Mutating an antibody Fv against an HTH cro/C1-type domain-containing protein

Target, an HTH cro/C1-type domain-containing protein: MAKMKIKIDNNIRRLRFDHNEMTQQALAKKVGASRQTINNVESGKYYPSLELAFLIAEALGSNIEEVFTHEKDKVEQ

Starting Fv: VH: QVQLVQSGAEVKKPGSSVKVSCKASGYTFTDLYLSWVRQAPGQGLEWIGGINLDTATANYNAKFQGRVTITVDKSTTTAYMELSSLRSEDTAVYFCARAENTGDFTIWDVWGQGTTVTVSS VL: DIQMTQSPSSLSASVGDRVTITCKASQSVDDYLAWYQQKPGKAPKFLIYAASKRASGVPDRFSGSGSGTDFTLTISSLQPEDFATYFCQQLYSAPWTFGQGTKLEIK

In silico complex, binder last:
């Protein structure tokens, strides 16, 4: 049986722009992460921890659901 | 393959307003970010502000806040920059440019052809 | 605001020369630095980003270097089409500020 899997997308690039054109470095500083970490999350190389996800949303003045969205690849009941 | 085409030259009197358009074509993205800059004769470039064409969110250089309004018509993918209370020192070529992210850097890789605005009495 | 100061403001050079243009930021901009070429009556042409990375289609003779506050654009062997004005731009924090330009003229 296939395992439940969620594909998580993000709007970090758009929201950084809408938040006074914030750079990845500025976002990284605000959330206590490296610039490379923010770049990897934004580009989809890996998903953030729940804590980092909330910190990113807070830094962007956004709800977590505005920053991170999901759709299921497969459903297992 | 993004192209930016700007409106034609304008001659204006002091105290009036000018509205320059920048039409984007050849893109298929949900987001497009544009910046506006100007260049007075013989001078360097000065950033005025920028806009997200999808959300219509605009950001301004504080120097121009209160005199400039940047807007978008999403149906035509056209941004507008309106500068009010014109003075002779607003005489410049006005450019729009795409502000695109590539990794952790923003680049301004596609530019409109420029719009000459002359303010004289 | 972060001020960008270029030197020299102009220089004369011959085809085949190596030229160096500098740009100094009033505070660190890390590597958030771009270079542009502009010919009279034209829009700026994007050359370099991230202080040292060439844009697509930019010839190898153009190179950028530096980080922090001090940056350099070098043209290793000047060609006739390279006579233009060159600008640096910081993209570290808004407002996005430019250097005043360096005019490169034929000797």
């Amino acid at each position: 049986m296939a395992k439940m899997k969620i594909k998580i997308d993000n709007n970090i690039r758009r929201l950084r722009f809408d938040h006074n054109e914030m750079t990845q470095q500025a976002l990284a500083k605000k959330v206590g992460a490296s610039r490379q970490t923010i770049n990897n999350v934004e580009s989809g190389k890996y998903y953030p921890s729940l804590e980092l996800a909330f910190l990113i949303a807070e830094a962007l003045g956004s709800n977590i659901e505005e920053v991170f969205t999901h759709e299921k690849d497969k459903v297992e009941q | 393959q993004v192209q930016l085409v700007q409106s034609g030259a304008e001659v204006k009197k002091p105290g009036s307003s000018v509205k320059v358009s920048c039409k984007a074509s050849g893109y298929t993205f949900t987001d497009l970010y544009l910046s506006w800059v100007r260049q007075a004769p013989g001078q360097g470039l000065e950033w005025i502000g920028g806009i997200n064409l999808d959300t219509a969110t605009a950001n301004y250089n504080a120097k121009f806040q209160g005199r400039v309004t940047i807007t978008v018509d999403k149906s035509t993918t056209t941004a507008y920059m309106e500068l009010s209370s014109l003075r002779s020192e607003d005489t410049a070529v006005y450019f729009c440019a795409r502000a695109e992210n590539t990794g952790d850097f923003t680049i301004w890789d596609v530019w409109g052809q420029g719009t000459t605005v002359t303010v004289s009495s | 605001d972060i001020q960008m100061t270029q030197s020299p403001s102009s220089l004369s050079a011959s085809v085949g020369d190596r030229v160096t243009i500098t740009c100094k930021a009033s505070q660190s901009v890390d590597d958030y630095l771009a270079w542009y070429q502009q010919k009279p009556g034209k829009a700026p042409k994007f050359l370099i980003y991230a202080a040292s990375k060439r844009a697509s289609g930019v010839p190898d003779r153009f190179s950028g270097s530096g980080s922090g506050t001090d940056f350099t654009l070098t043209i290793s062997s000047l060609q006739p089409e390279d006579f233009a004005t060159y600008f640096c731009q910081q993209l570290y924090s808004a407002p996005w500020t430019f250097g005043q330009g360096t005019k490169l003229e034929i000797k």

The site spans helical residues R13, R14, F17 and D18, a loop carrying N20, E21 and T23, and further helical residues including Q24, Q25 and R35. Initially, VH covers F17 and D18, VL Y32 lies against T23, Q25 and R35, and VH D104 and VL D31 form salt bridges with R35.

Binder residues are marked VH or VL, and unmarked residues are the target's. Numbering is sequential along each chain. All structures and binding effects are computed predictions, not experimental measurements.

1. If the starting design takes VH Y33P and VL Y92L, it is predicted to bind less strongly. VH Y33 in CDR-H1 rests against F17, while VL Y92 in CDR-L3 only grazes T23 and Q25. The mutant has no reliable pose. Losing aromatic packing on F17 may matter, but the mutations' effects cannot be separated.

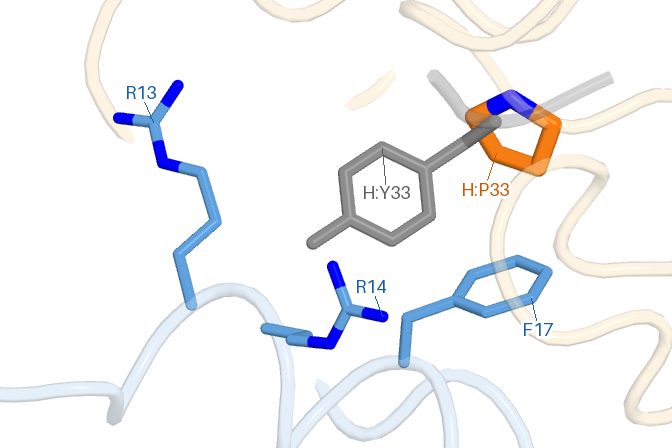
VH Y33P near R13, R14 and F17, with the old side chain gray, the new one orange and target residues blue. Each close-up shows one of several predicted models, with close polar atoms joined by dashes; only those that persist from model to model count as bonds in the text.

2. VL A94G with VL W96F likely disfavors complex formation relative to the start. In CDR-L3, VL A94 brushes N20, and VL W96 packs against E21 and hydrogen-bonds to it. Phenylalanine lacks the indole donor and glycine adds flexibility, but the mutant's placement is too uncertain to blame either.

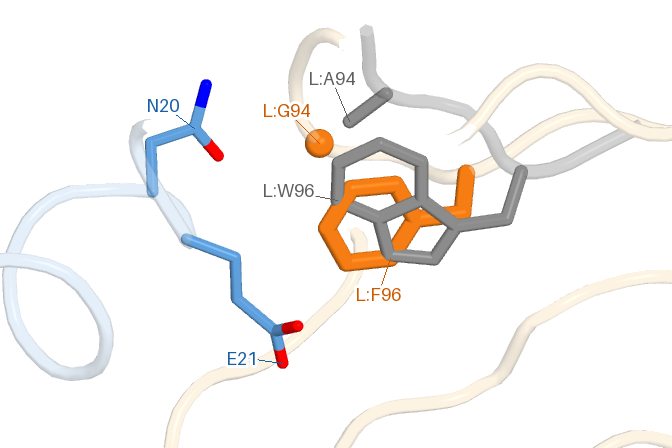
VL W96F and VL A94G beside N20 and E21.

3. With VH N101K, VL Y92L and VL S93I, the binder is expected to bind more tightly, making this the best design so far. In CDR-H3, VH 101 moves from R13 to F17. VL L92 packs against Q25 and hydrogen-bonds through its backbone to T23, while VL 93, previously without a steady contact, just reaches A26. The hydrogen bond from VH N59 shifts from the backbone of F17 to that of D18, and VH D104 gains T23 packing and a bond to the Q24 backbone. The R35 salt bridges disappear. Closer seating around T23 may outweigh that loss, though no single mutation can be credited.

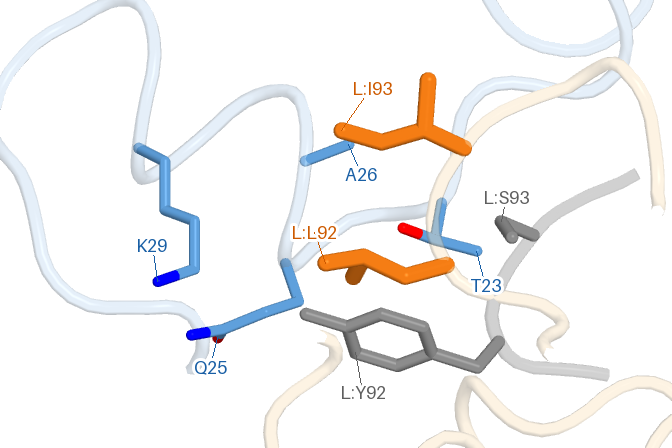
VL Y92L and VL S93I with T23, Q25, A26 and K29.

4. With VL L92W, predicted binding comes out far weaker than for the best design so far. The leucine engages T23 and Q25, whereas the tryptophan mutant cannot be placed with confidence. A bulky indole probably suits this spot less well than a compact aliphatic side chain.

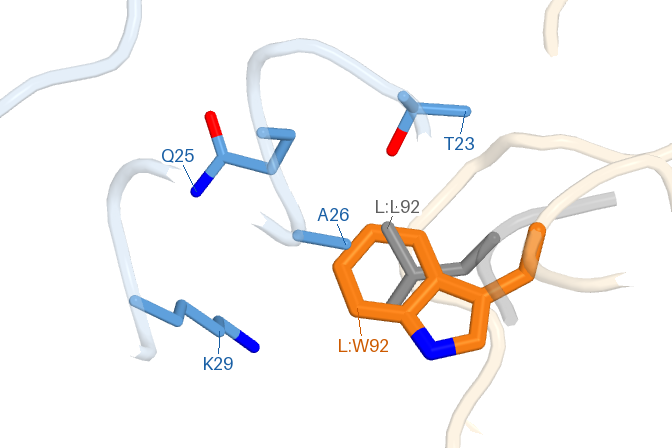
VL L92W with T23, Q25, A26 and K29.

5. The VH K101F mutant is predicted to underperform the best design so far. Phenylalanine lies against R13, whereas lysine lies against F17. VH N52 and VH T55 gain hydrogen bonds to D18, but VH N59 loses its bond there, and VH D104 loses T23 packing and its bond to the Q25 backbone. The ring may draw CDR-H3 away from that part of the site.

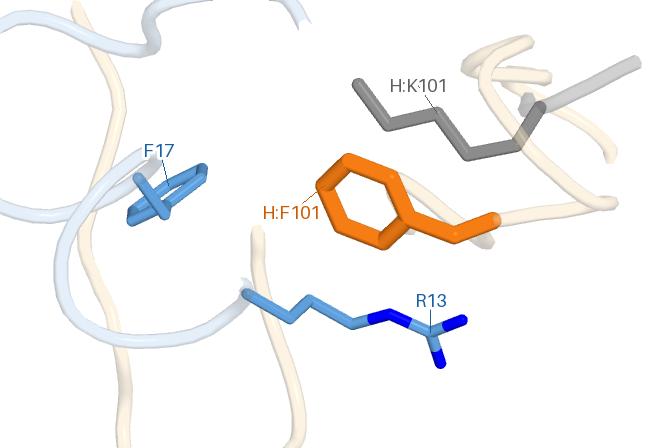
VH K101F beside R13 and F17.

6. Engineered into the best design so far, VH N59E and VL Y32K greatly loosen modelled binding. VH N59 in CDR-H2 bonds to the D18 backbone and touches N20, and VL Y32 in CDR-L1 covers T23 and Q25. No dependable pose emerges. Repulsion from acidic D18 and E21 is a plausible cause, as is losing the tyrosine ring.

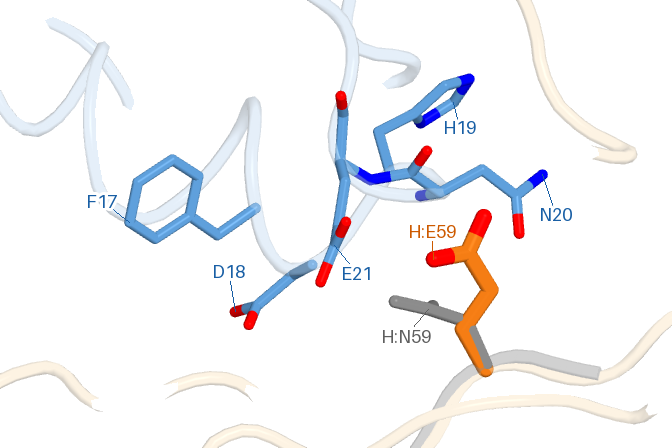
VH N59E, laid onto the earlier design's pose, near D18, N20 and E21.

7. If the best design so far takes VH Y33L, VH N52D and VL L92W, it is predicted to bind much less strongly. Beforehand, VH Y33 has no steady contact and VH N52 only skims F17. The new contacts are uncertain, but VL L92W could explain the drop by itself, given mutant 4.

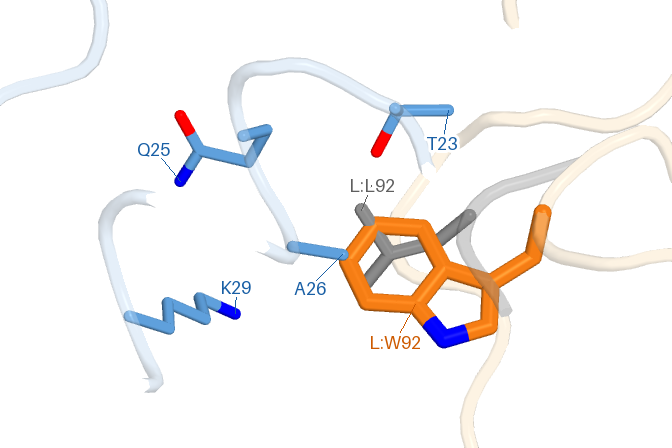
VL L92W near T23, Q25, A26 and K29.

8. VL Y32T likely disfavors complex formation. Threonine keeps the contact with Q25 but no longer reaches T23. VH gains packing on R13, R14 and E21, while VH N59 lets go of D18 and N20, and VH D104 of T23. The broad tyrosine ring seems to help seat the Fv by spanning T23 and Q25.

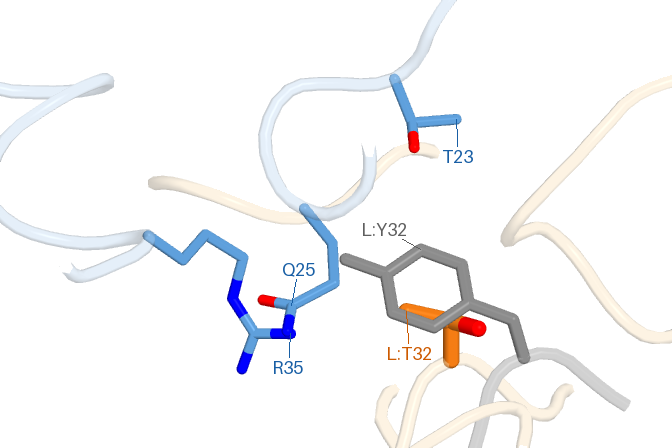
VL Y32T with T23, Q25 and R35.

9. With VH T57I, the binder is expected to bind about as tightly as the best design so far, and threonine stays. Either side chain at this CDR-H2 position rests against D18, suggesting that a beta-branched shape suffices in this background, with or without a hydroxyl.

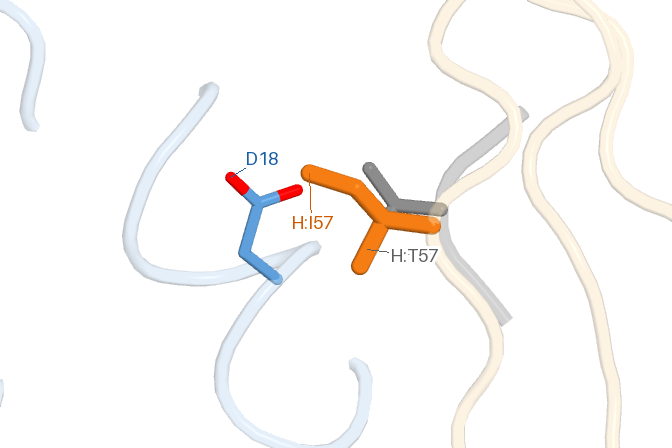
VH T57I beside D18.

10. With VH N59L and VL L92E, computed binding comes out far weaker. Leucine cannot reproduce the asparagine's side-chain hydrogen bond to the D18 backbone, and glutamate puts a charge where VL L92 meets Q25. Either could be costly, but there is no trustworthy pose to tell which.

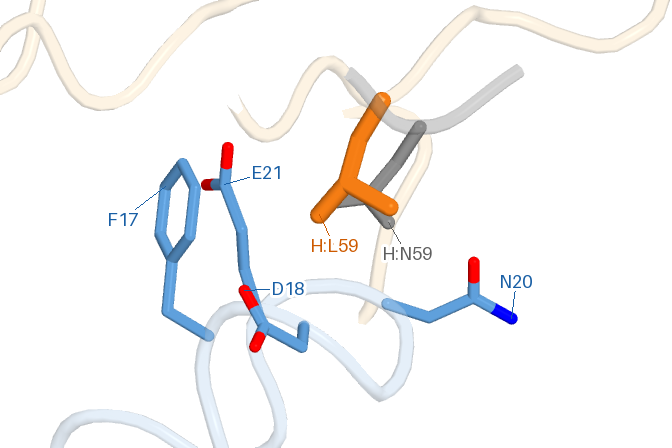
VH N59L with F17, D18, N20 and E21.

11. The VL D30E mutant is predicted to fall behind the best design so far. VL D30 in CDR-L1 hydrogen-bonds to Q25 and forms a salt bridge with K29. The mutant's pose is unresolved. Since the charge is unchanged, the extra methylene probably puts the carboxylate out of register with these partners.

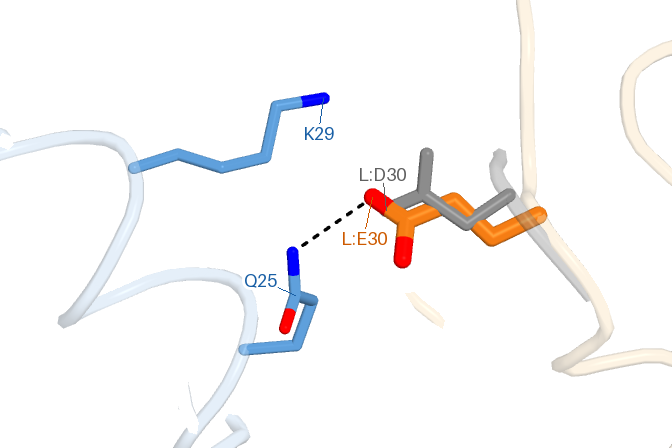
VL D30E beside Q25 and K29.

12. Built into the best design so far, VH Y33P, VL L92W and VL W96F loosen predicted binding. They replace a tyrosine with no steady contact, the leucine at T23 and Q25, and the tryptophan against E21. The resulting geometry is uncertain, though mutant 4 makes VL L92W the main suspect.

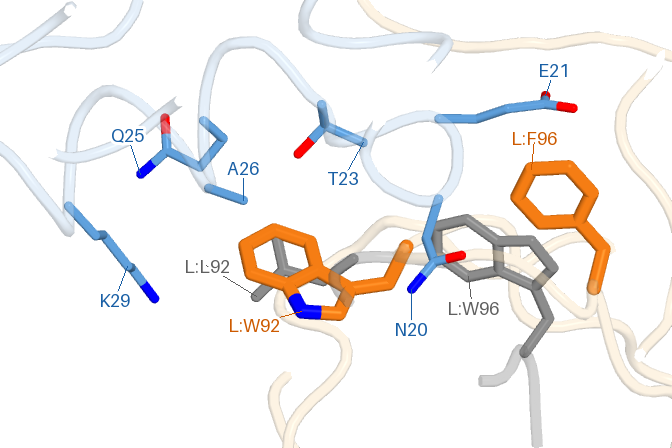
VL L92W and VL W96F near N20, E21, T23 and Q25.

13. If the best design so far takes only VH Y33P and VL W96F, it is predicted to bind more strongly, and both are carried forward. VH P33 picks up F17, VL F96 retains the packing on E21, and VH N59 returns to the F17 backbone while also touching E21. The smaller rings may allow a closer fit. Only VL L92W separates this from mutant 12, again marking it as costly. The retained mutations also appear in mutants 1 and 2, so their value may depend on the accompanying residues.

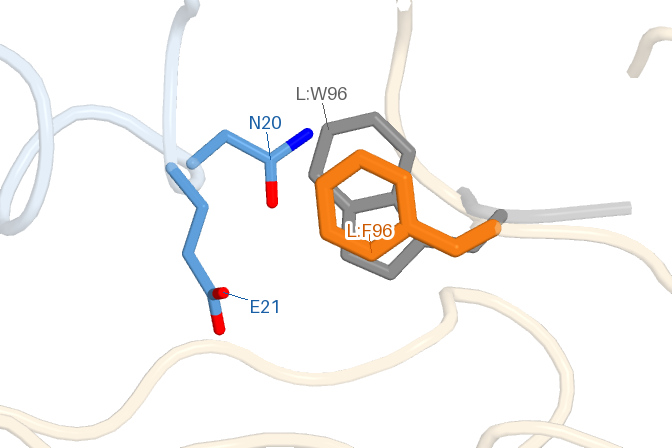
VL W96F beside N20 and E21.

14. VH N59Y likely favors complex formation, and it joins the best design so far. Asparagine bonds to the backbones of F17 and N20 and packs against N20 and E21. Tyrosine gives up those backbone bonds, extends the packing to D18 and hydrogen-bonds to E21. VH P33 also gains E21, and VH T55 packs against and bonds to D18. A broad ring with a polar tip appears well matched to this acidic stretch.

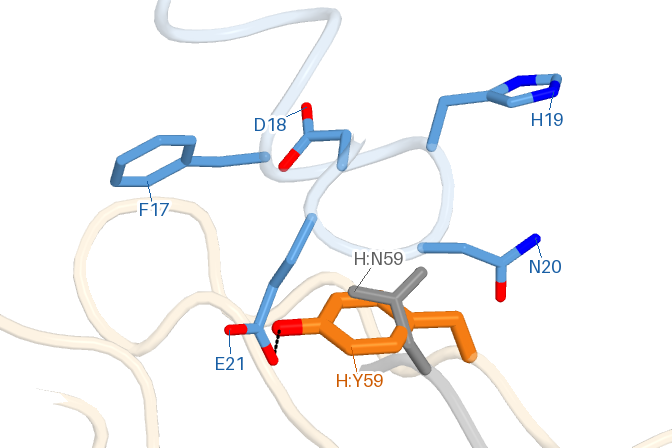
VH N59Y with F17, D18, N20 and E21.

15. With VH Y59F, VL Y32R and VL L91G, the binder is expected to bind far less tightly. The mutations remove the hydroxyl available to E21, the ring over T23 and Q25, and a leucine in light contact with T23. No convincing pose is found, and the loss cannot be assigned to the hydroxyl alone.

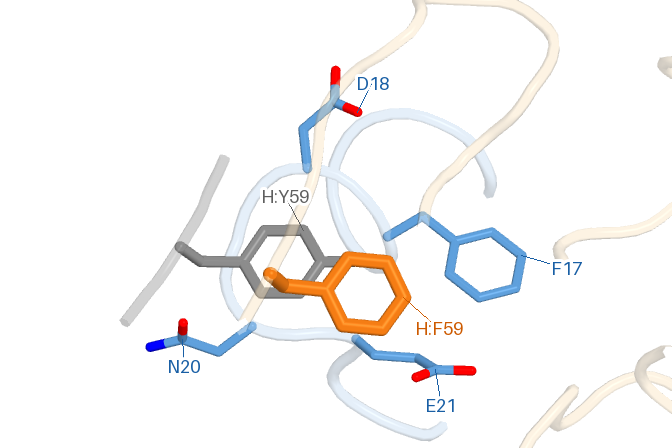
VH Y59F with F17, D18, N20 and E21.

16. With VL A94G, predicted binding comes out far weaker than for the best design so far. The alanine sits against N20, which glycine hardly reaches, while VL L92 and VL I93 gain packing on A26. These small shifts do not explain so large a drop. Added flexibility in CDR-L3 may contribute, which would also fit mutant 2.

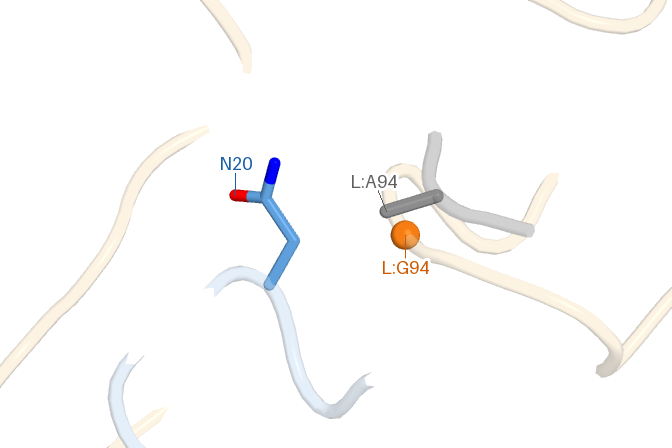
VL A94G beside N20.

17. The mutant combining VH T57S, VH Y59N and VL L92W is predicted to trail the best design so far by a wide margin. Serine keeps the threonine's hydrogen bond to D18 but loses its packing. Asparagine contacts F17 and bonds to E21 without covering D18 and N20. Tryptophan lies against Q25 and A26 but lacks the backbone bond to T23. Although CDR-L3 gains contacts with N20, VH N52 and VH T55 lose their bonds to D18. A poorer hold on both D18 and T23 is the likely cost.

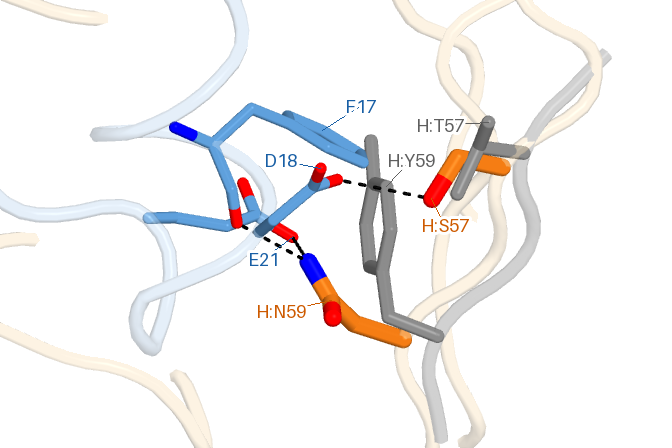
VH Y59N and VH T57S near F17, D18 and E21, with the old binder laid onto the new pose.

18. Introduced into the best design so far, VH P33W, VH N52K and VH Y59H sharply loosen modelled binding. Tryptophan preserves the proline's contacts with F17 and E21. Lysine trades a hydrogen bond to D18 for packing on F17 and brings its positive charge near R13. Histidine touches N20 and bonds to the F17 backbone but gives up D18 and E21, and VH T55 releases R14 and D18. Charge repulsion and the lost D18 contacts may both contribute.

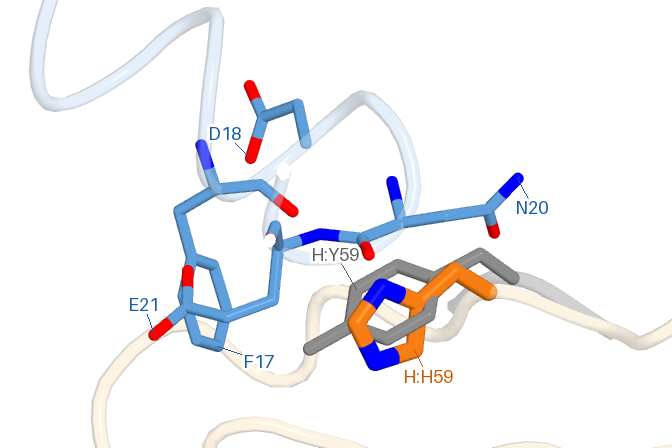
VH Y59H with F17, D18, N20 and E21.

The best design overall is mutant 14, carrying VH Y33P, VH N59Y, VH N101K, VL Y92L, VL S93I and VL W96F. Its interface is modelled with confidence, and it is predicted to bind far more strongly than the start.

Final Fv: VH: QVQLVQSGAEVKKPGSSVKVSCKASGYTFTDLPLSWVRQAPGQGLEWIGGINLDTATAYYNAKFQGRVTITVDKSTTTAYMELSSLRSEDTAVYFCARAEKTGDFTIWDVWGQGTTVTVSS VL: DIQMTQSPSSLSASVGDRVTITCKASQSVDDYLAWYQQKPGKAPKFLIYAASKRASGVPDRFSGSGSGTDFTLTISSLQPEDFATYFCQQLLIAPFTFGQGTKLEIK

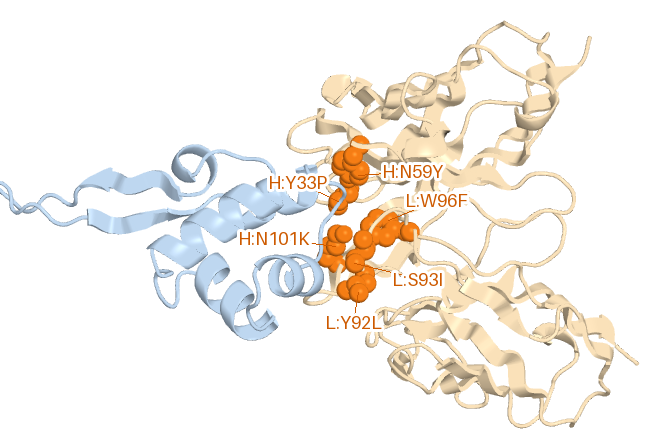
The whole final complex, with the target pale blue, the binder pale orange and side chains that differ from the start as orange spheres.

Around F17, D18 and E21, the predictions favor close packing combined with hydrogen-bond donors. Tyrosine at VH 59 is the one gain isolated to a single mutation. VH N52, VH T55 and VH T57 bond to D18, although isoleucine is tolerated at VH 57 in an earlier background. Lysine is preferred to phenylalanine at VH 101, where it lies against F17 and, in the final design, forms a salt bridge with E21. The smaller rings of VH P33 and VL F96 are favored as a pair.

From N20 to K29, the predictions favor matched size: alanine at VL 94, leucine at VL 92, a tyrosine ring at VL 32 and a short aspartate at VL 30, with VH D104 bonding to the backbones of Q24 and Q25. Salt bridges to R35 appear dispensable.

The predictions argue most strongly against tryptophan at VL 92 and glycine at VL 94, and also against threonine at VL 32 and glutamate at VL 30. New charges at VH 52, VH 59, VL 32 and VL 92 look unfavorable too, though they appear only alongside other mutations.